An arginine in a loop of the target, a bacterial DUF411 domain-containing protein, stands out at this site because both chains of the antibody Fv gather around it.

Target sequence: MGWVNHLKDAGFTVNTTDVPSVTPIKTENGVPERVSSCHTATVDGYVIEGHVPAEDIKRMLNERPDITGIAVPGMPVGSPGMEGPNPQEFPVISFDDDGELAVYNVHKP

Starting Fv: VH: QVQLVQSGAEVKKPGASVKVSCKASGYIYKLDFVHWVRQAPGQGLEWMGYIFPLTDYTKYNEKFKGKATMTSDTSASTAYMELSSLRSDDTAVYYCARDHLVRPGMEYWGQGTTVTVSS VL: DIVMTQSPSTLSASVGDRVTITCKASQSVKKHLAWYQQKPGKAPKLLISDASKLQSGVPSRFSGSGSGTEFTLTISSLQPDDFATYFCQQYLSDPWTFGQGTKLEIK

This is the structural model for those sequences.
């Protein structure tokens, strides 16, 4: 819920669906296993995997890169909705239709 | 230059367990995955799984679920693999290897740890 | 599981020969294929990633090609240091899988 509130505070309208397993959703949306996280979302045809900061989503929607989506692998402490003591530096990773990965951004605590 | 140094050879009896370490020296990339690969005597290479130390995420080859447990200690730049309930067909050389999240391909390999399981 | 099948299993050749090792995947792995060299008693060494990208420090006589289900590793002029076992490996789909290996022997 914290990540959803972060997105709402940044001006997104968010619809959520609770499911028994997100694995079929990740497969259907082409999420590479190495960047998988706790939830998968879509916006304007782009895939958002995990606790991606709203600023990166906004940048992606503005630039419209030729990618499938962006991801924060796992649930690093310090990512949106994962606030806590000893926040970690965490990456945002882009992925495309071929499963090619690249560093999209790095967030420092 | 990055080097991976594994713990020494182990001789174990069936039913025992063993914990192999893999310490990185030199520069450590935050986005590296640590893989474990086994090679039985005279055989090819078999991927066992990986751990992503940044997030502690693990993925096991289904064949090794329940057999292998992978962990990492980021402060010590060391990954571990524990093999439980050892059998004679667990006799092999076990390698750790590292690749980068966005540049796959295991570029750095440890020297291998021979685990021998004999009665 | 994606099965990686190498051919030949053993190859005898002489210094100076051009050799080609093939790797066939049971389903498409796109470009997500690596080649490794292994000498007895040693860890594997990465030669090629992304089907054709030569790793730093690997001699230019090594090259890789292919995509989808068929891949080749070529050594344009075989050197004494090249006698080893070669493995392909896919990294598109879990579990990651290796070919059974090709042993390159001196004739």
């Amino acid at each position: 819920m914290g990540w959803v509130n972060h997105l709402k505070d940044a001006g997104f309208t968010v619809n959520t669906t609770d499911v028994p397993s997100v694995t079929p959703i990740k497969t259907e949306n082409g999420v590479p296993e190495r960047v998988s996280s706790c939830h998968t979302a879509t916006v304007d045809g782009y895939v958002i995997e995990g606790h991606v900061p709203a600023e990166d989503i906004k940048r992606m929607l503005n630039e419209r890169p030729d990618i499938t989506g962006i991801a924060v692998p796992g649930m690093p402490v310090g990512s949106p909705g994962m606030e806590g003591p000893n926040p970690q530096e965490f990456p945002v990773i882009s992925f495309d239709d071929d499963g090619e990965l690249a560093v999209y951004n790095v967030h420092k605590p | 230059q990055v080097q991976l140094v594994q713990s020494g050879a182990e001789v174990k009896k069936p039913g025992a367990s063993v914990k192999v370490s893999c310490k990185a020296s030199g520069y450590i990339y935050k986005l590296d995955f640590v893989h474990w690969v086994r090679q039985a005597p005279g055989q090819g290479l078999e991927w066992m799984g990986y751990i992503f130390p940044l997030t502690d995420y693990t993925k096991y080859n289904e064949k090794f679920k329940g057999k292998a447990t992978m962990t990492s200690d980021t402060s010590a730049s060391t990954a571990y693999m524990e093999l439980s309930s050892l059998r004679s067909d667990d006799t092999a050389v076990y390698y750790c290897a590292r690749d980068h999240l966005v540049r796959p391909g295991m570029e750095y390999w440890g020297q291998g740890t021979t685990v021998t399981v004999s009665s | 599981d994606i099965v990686m099948t190498q051919s030949p299993s053993t190859l005898s050749a002489s210094v100076g020969d051009r050799v080609t090792i093939t790797c066939k995947a049971s389903q498409s792995v796109k470009k997500h294929l690596a080649w490794y060299q292994q000498k007895p008693g040693k860890a594997p060494k990465l030669l090629i990633s992304d089907a054709s990208k030569l790793q730093s420090g690997v001699p230019s006589r090594f090259s890789g090609s292919g995509s989808g289900t068929e891949f080749t590793l070529t050594i344009s002029s075989l050197q004494p240091d090249d006698f080893a076992t070669y493995f392909c490996q896919q990294y598109l789909s879990d579990p990651w899988t290796f070919g059974q290996g090709t042993k390159l022997e001196i004739k």

Numbering runs sequentially along each chain and follows no antibody scheme. All the structures and binding effects described here are computed predictions, not laboratory measurements.

The arginine is target R34, with E33 and S36 in the same loop. The site also includes target strands bearing P91, I93, L101 and V103, and loops carrying G74, E89 and D98. Each mutant is built on the template, meaning the best design so far, and compared with it. At first that is the starting Fv.

The first mutant combines heavy-chain F33E and L101V with light-chain D94H. Both heavy-chain residues lie against target R34, the leucine also reaches target I93 and L101, and the aspartate sits near the like-charged target E33. It is predicted to bind far worse. No reliable pose emerges, so contacts cannot explain why, though losing nonpolar surface around the arginine is a plausible cost.

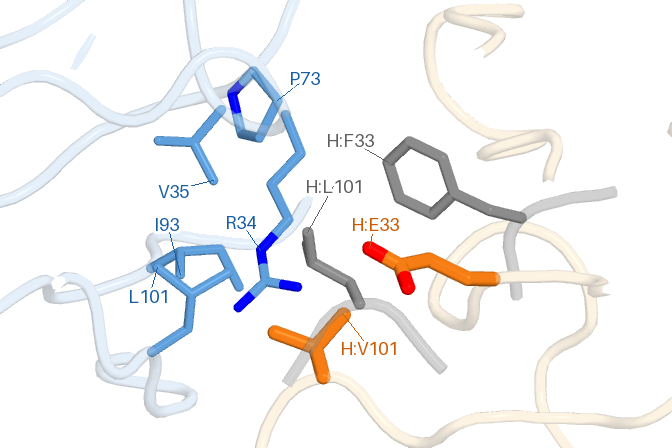
Heavy-chain L101V and F33E, with old side chains in gray, new ones in orange, and target residues including R34, I93 and L101 in blue. In every panel, a dashed line is a polar contact in that particular model; some don't hold up in repeat predictions, and the text doesn't count them.

Next come heavy-chain F33W and K59H, at positions that touch target R34 and E33 respectively. The pair is predicted to be very harmful, and the Fv has no dependable placement. Tryptophan may be too large beside the arginine, but the lysine edit could also contribute.

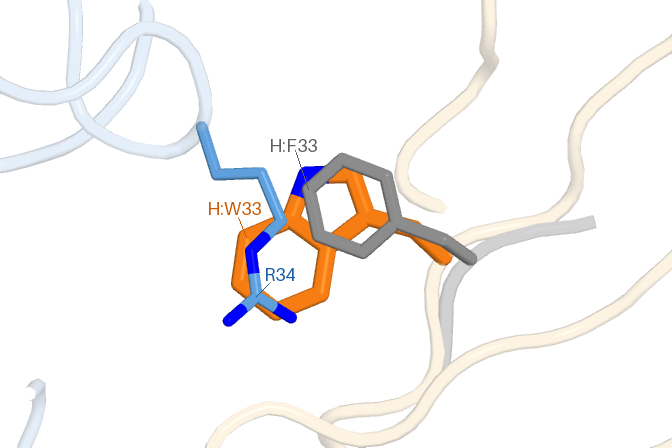
Heavy-chain F33W beside target R34.

Heavy-chain V102Y changes a valine resting on target I93, L101, A102 and V103, while light-chain W96D replaces a ring lying against target R34. Predicted binding is much worse, with the geometry too uncertain to read. Tyrosine might crowd the strands, or the short aspartate might leave a cavity.

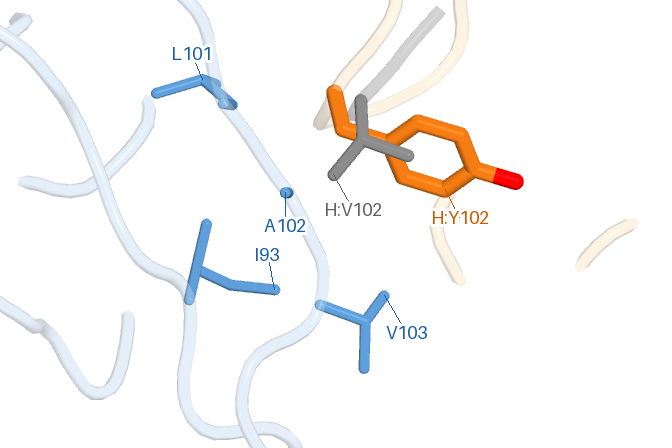
Heavy-chain V102Y with target I93, L101, A102 and V103.

Heavy-chain Y50P, L101F and P104L all alter neighbours of target R34, although the original proline only grazes it. This mutant is predicted to bind far worse and yields no trustworthy complex. A new proline could distort the backbone at the start of CDR-H2, and the larger CDR-H3 residues may not fit.

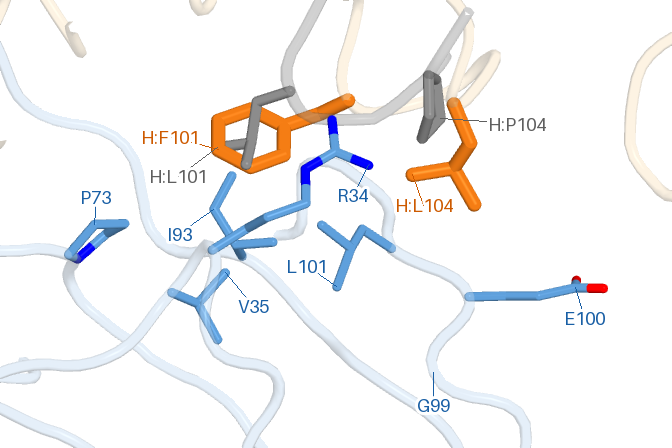
Heavy-chain L101F and P104L near target R34, I93 and L101.

Heavy-chain K30T replaces the salt-bridge partner of target E89, and heavy-chain T55I changes a residue touching target G74. Together they are predicted to be harmless, and the template stays. The new threonine makes no lasting contact, while isoleucine keeps the contact with the glycine. That salt bridge therefore looks dispensable in this setting.

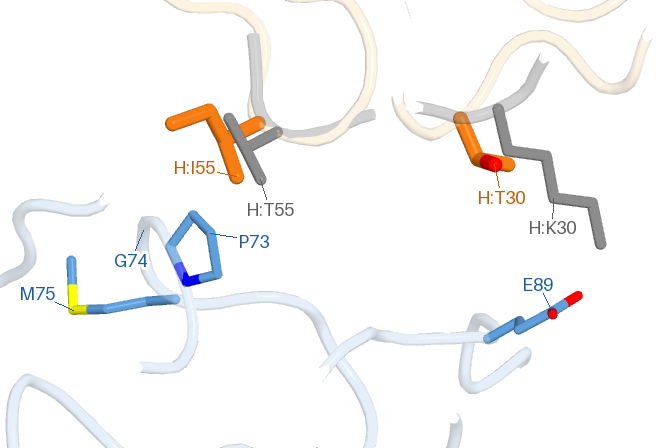
Heavy-chain T55I and K30T with target G74 and E89.

Another mutant joins heavy-chain K30R and F33E to light-chain H32N. In the template, these positions pair with target E89, cover target R34 and hydrogen-bond to the backbone of target D98, respectively. The set is predicted to be very harmful and gives no credible pose. Both mutants containing F33E fare badly, which suggests that an acid is not useful just anywhere near the arginine.

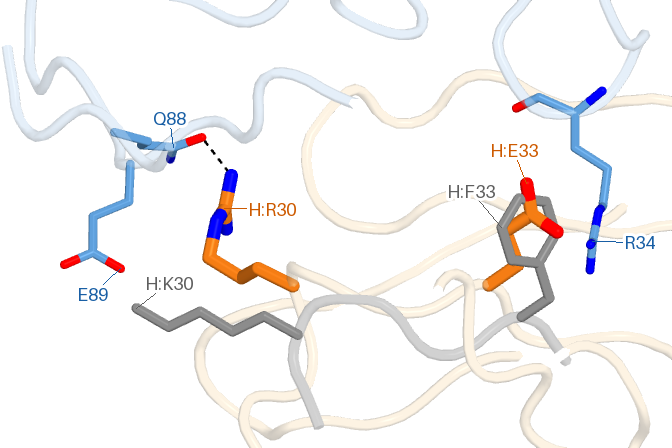
Heavy-chain K30R and F33E with target R34, Q88 and E89.

Heavy-chain Y50Q and L101Y again change residues flanking target R34. With them comes light-chain K30I, at a lysine that hydrogen-bonds to the target D97 backbone and leans on target D98. Binding is predicted to be far worse. Without a settled structure, the loss cannot be divided among the edits.

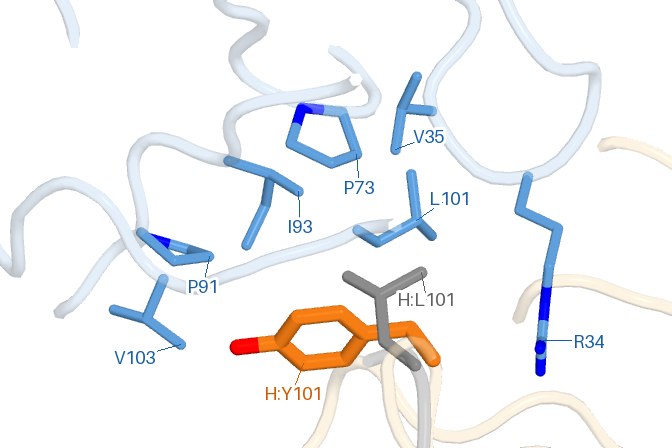
Heavy-chain L101Y among target R34, P91, I93 and L101.

Heavy-chain L101Q and P104W are confined to CDR-H3, where the leucine spans target R34, I93 and L101 and the proline brushes the arginine. The prediction is again much worse binding, with no reliable placement. Glutamine may be too polar for this patch, and tryptophan may be too bulky or reshape the loop.

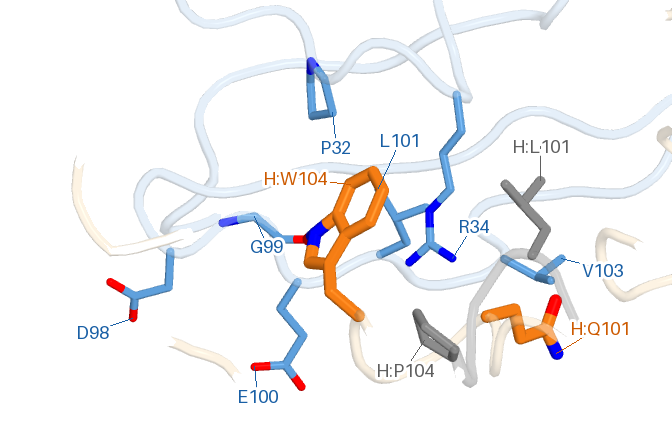
Heavy-chain L101Q and P104W near target R34, E100 and L101.

Light-chain D50H and D94Y remove acids that lie close to target E100 and E33 respectively. This mutant is predicted to bind about as well as the template and is not kept. Histidine skims the first glutamate, tyrosine rests on the second, and CDR-H3 engages target R34 more closely. However, heavy-chain K30 loses its salt bridge, light-chain H32 its hydrogen bond and light-chain W96 its packing, perhaps cancelling any relief from repulsion.

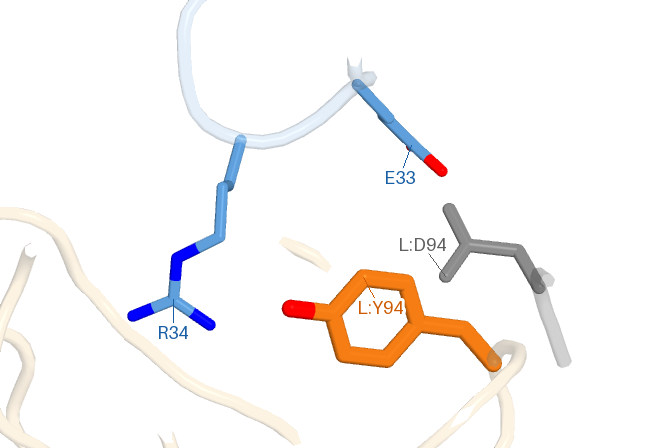
Light-chain D94Y with target E33 and R34.

Heavy-chain Y57R replaces a hydrogen-bond partner of target E33, and heavy-chain V102M lengthens the residue on the target's hydrophobic strands. The edits are predicted to be harmless, leaving the template unchanged. The new arginine hydrogen-bonds to target S36 and the target E33 backbone, while methionine covers the same residues as valine. The strands apparently accept a longer nonpolar side chain if it is flexible.

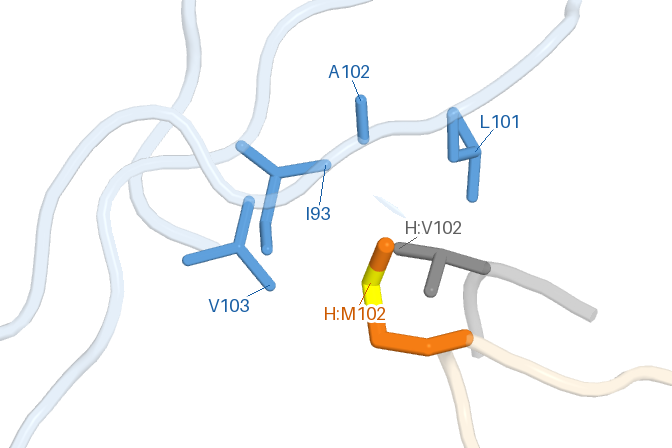
Heavy-chain V102M against target I93, L101, A102 and V103.

Heavy-chain T55V, at the contact with target G74, is paired with light-chain L92Y, at a position with no persistent target contact. Predicted binding is essentially unchanged, and neither edit is carried forward. Valine lies against target P76 instead, and tyrosine finds no partner. The threonine hydroxyl seems unnecessary here.

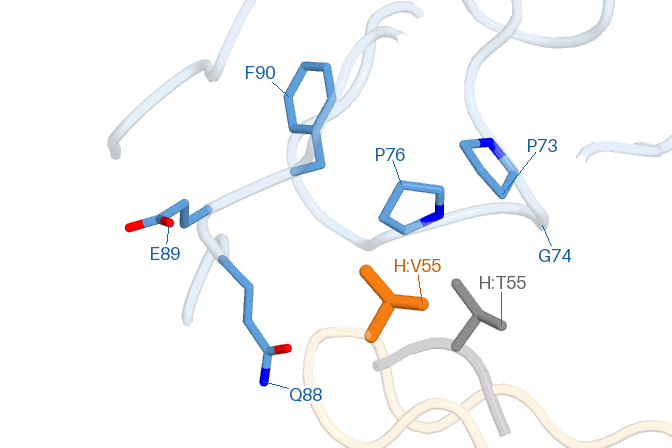
Heavy-chain T55V near target G74, P76 and Q88.

Light-chain W96E, on its own, exchanges the ring against target R34 for an acid. It is predicted to bind better and becomes the template. The glutamate forms a salt bridge with the arginine, which also gains a hydrogen bond from heavy-chain H35. Heavy-chain F52 takes over from heavy-chain L54 on target P91, and heavy-chain Y57 hydrogen-bonds to target S36. Charge pairing is the likely benefit. The earlier W96D offered the same charge with less reach, though V102Y confounds that comparison.

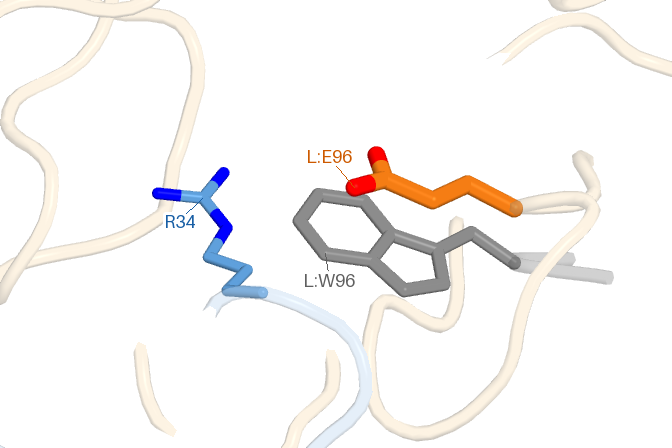
Light-chain W96E beside target R34.

On this template, heavy-chain L31N, D56Y and L101Y are made together. The first leucine touches target P91, the aspartate has no regular partner, and the second leucine contacts target I93 and makes a backbone hydrogen bond with target R34. The combination is predicted to be very harmful, and no convincing pose remains. Every mutant that edits heavy-chain L101 has now scored a large predicted loss, suggesting a close fit for leucine, although none tests it alone.

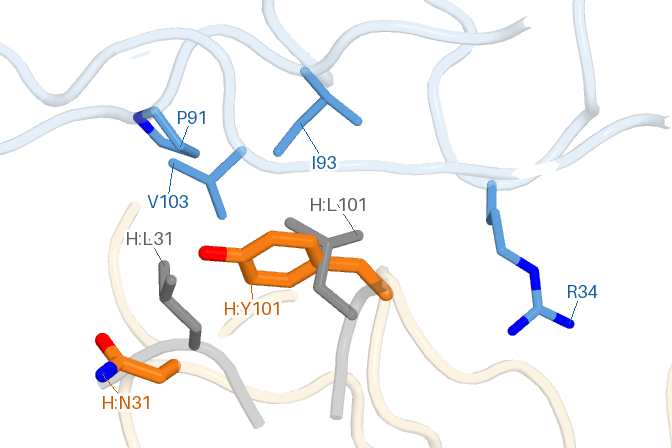
Heavy-chain L101Y and L31N with target R34, P91, I93 and V103.

Heavy-chain K30S removes the lysine paired with target E89, while light-chain Q55K changes a residue without a stable target contact. This mutant is predicted to bind worse. Serine hardly reaches the target glutamate, and the new lysine stays unengaged. Elsewhere, light-chain E96 loses its salt bridge to target R34 and heavy-chain Y57 its bond to target S36. Since heavy-chain K30T was tolerated, these indirect losses may matter more than the lysine itself.

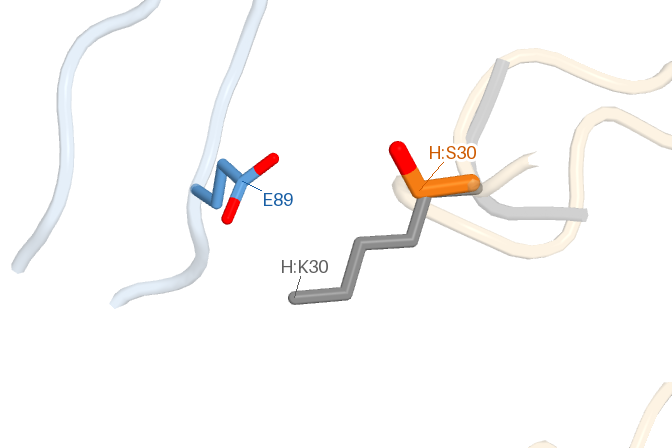
Heavy-chain K30S beside target E89.

Heavy-chain F33L and Y57L come with light-chain K30P. The phenylalanine lies on target R34, the tyrosine contacts target S36 and G74, and the lysine holds target D97 and D98. The mutant is predicted to bind far better, so all three edits enter the template. Heavy-chain L33 still covers the arginine, heavy-chain L57 settles on target P73 and G74, and the new proline only brushes target D98. Heavy-chain T55 gains a backbone hydrogen bond with target Q88, while heavy-chain H35 loses its bond to the arginine. Smaller nonpolar side chains may let the surfaces seat more snugly, but no single edit can be credited.

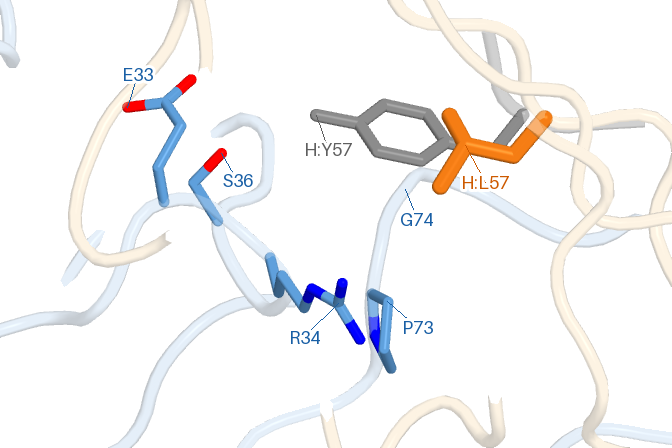
Heavy-chain Y57L with target S36, P73 and G74.

Heavy-chain L54A trims a leucine now resting on target E89. Its companion, heavy-chain K59L, replaces a lysine that forms a salt bridge with target E33 and hydrogen-bonds to that residue's backbone and to target S36. The pair is predicted to be harmful. Alanine makes a backbone hydrogen bond with target Q88, but the new leucine holds nothing consistently. Losing the lysine's polar network is a likely cause, possibly along with reduced packing at the alanine.

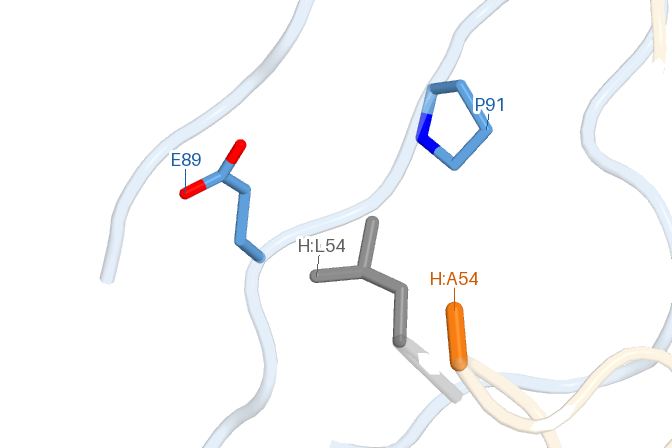
Heavy-chain L54A near target E89 and P91.

Heavy-chain Y29S changes a residue with no sustained target contact, and light-chain D94H replaces the acid pressed against target E33. These edits are predicted to be helpful, and both are carried forward. Serine remains unengaged, while histidine keeps the contact without the negative charge. Heavy-chain K59 loses its salt bridge but retains its hydrogen bonds. Relief of repulsion is plausible but unproven, since the serine could act indirectly and the earlier mutant with D94Y made no gain. The first mutant's loss now looks more attributable to its heavy-chain edits.

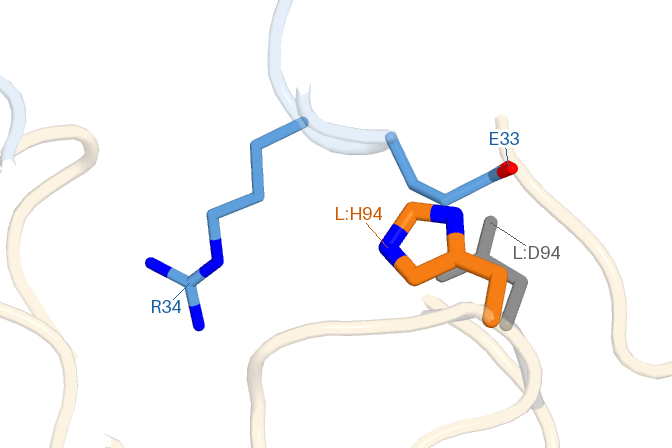
Light-chain D94H with target E33 and R34.

Heavy-chain L54I and D99T are combined with light-chain E96D. The leucine touches target E89, and both acids form salt bridges with target R34. Binding is predicted to be worse. Isoleucine preserves its contact, but neither threonine nor the shorter aspartate engages the target steadily, and heavy-chain H100 and P104 also let go of the arginine. The likeliest reading is that the arginine needs acidic partners that can actually reach it.

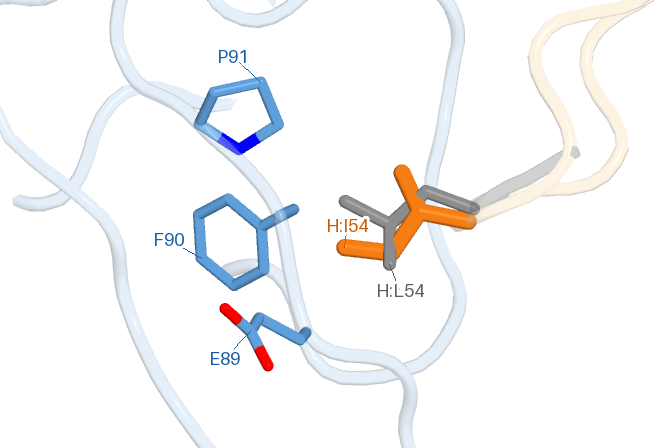
Heavy-chain L54I with target E89, F90 and P91.

The best design overall carries heavy-chain Y29S, F33L and Y57L with light-chain K30P, D94H and W96E. It has a confidently modelled interface and is predicted to bind far better than the starting Fv.

Final Fv: VH: QVQLVQSGAEVKKPGASVKVSCKASGYISKLDLVHWVRQAPGQGLEWMGYIFPLTDLTKYNEKFKGKATMTSDTSASTAYMELSSLRSDDTAVYYCARDHLVRPGMEYWGQGTTVTVSS VL: DIVMTQSPSTLSASVGDRVTITCKASQSVPKHLAWYQQKPGKAPKLLISDASKLQSGVPSRFSGSGSGTEFTLTISSLQPDDFATYFCQQYLSHPETFGQGTKLEIK

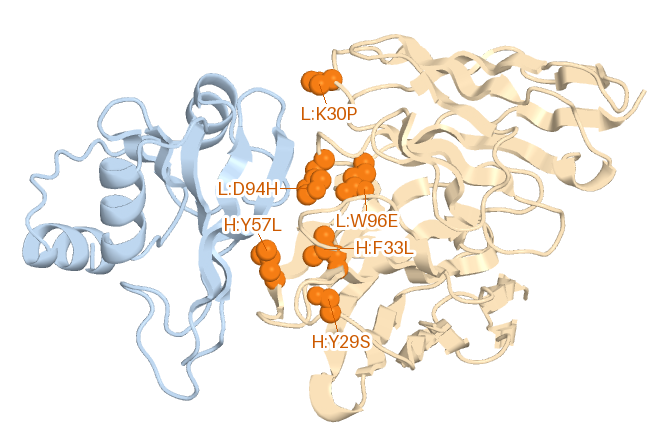
The whole final complex, with the target in pale blue, the Fv in pale orange and side chains that differ from the start as orange spheres.

For this target, the predictions favor enclosing R34 with both acids and nonpolar side chains. Heavy-chain D99 and light-chain E96 provide the charge, and that glutamate is the only edit shown to help predicted binding by itself. Heavy-chain L33, L101 and P104 provide the packing.

On the target's strands, the predictions favor hydrophobic cover: heavy-chain L31 and F52 on target P91, heavy-chain L101 on target I93, and valine or methionine at heavy-chain position 102. Around the edges, the favored design puts heavy-chain L57 on target P73 and G74, uses heavy-chain K59 to hydrogen-bond to target S36 and the E33 backbone, and has histidine at light-chain position 94. Heavy-chain position 55 accepts threonine, valine or isoleucine.

The predictions argue against replacing heavy-chain L101, putting glutamate or tryptophan at heavy-chain position 33, adding large rings to the CDR-H3 contact positions, and removing or shortening the acids that reach target R34. These warnings all come from mutants with several edits, so they are firmest where the pattern repeats.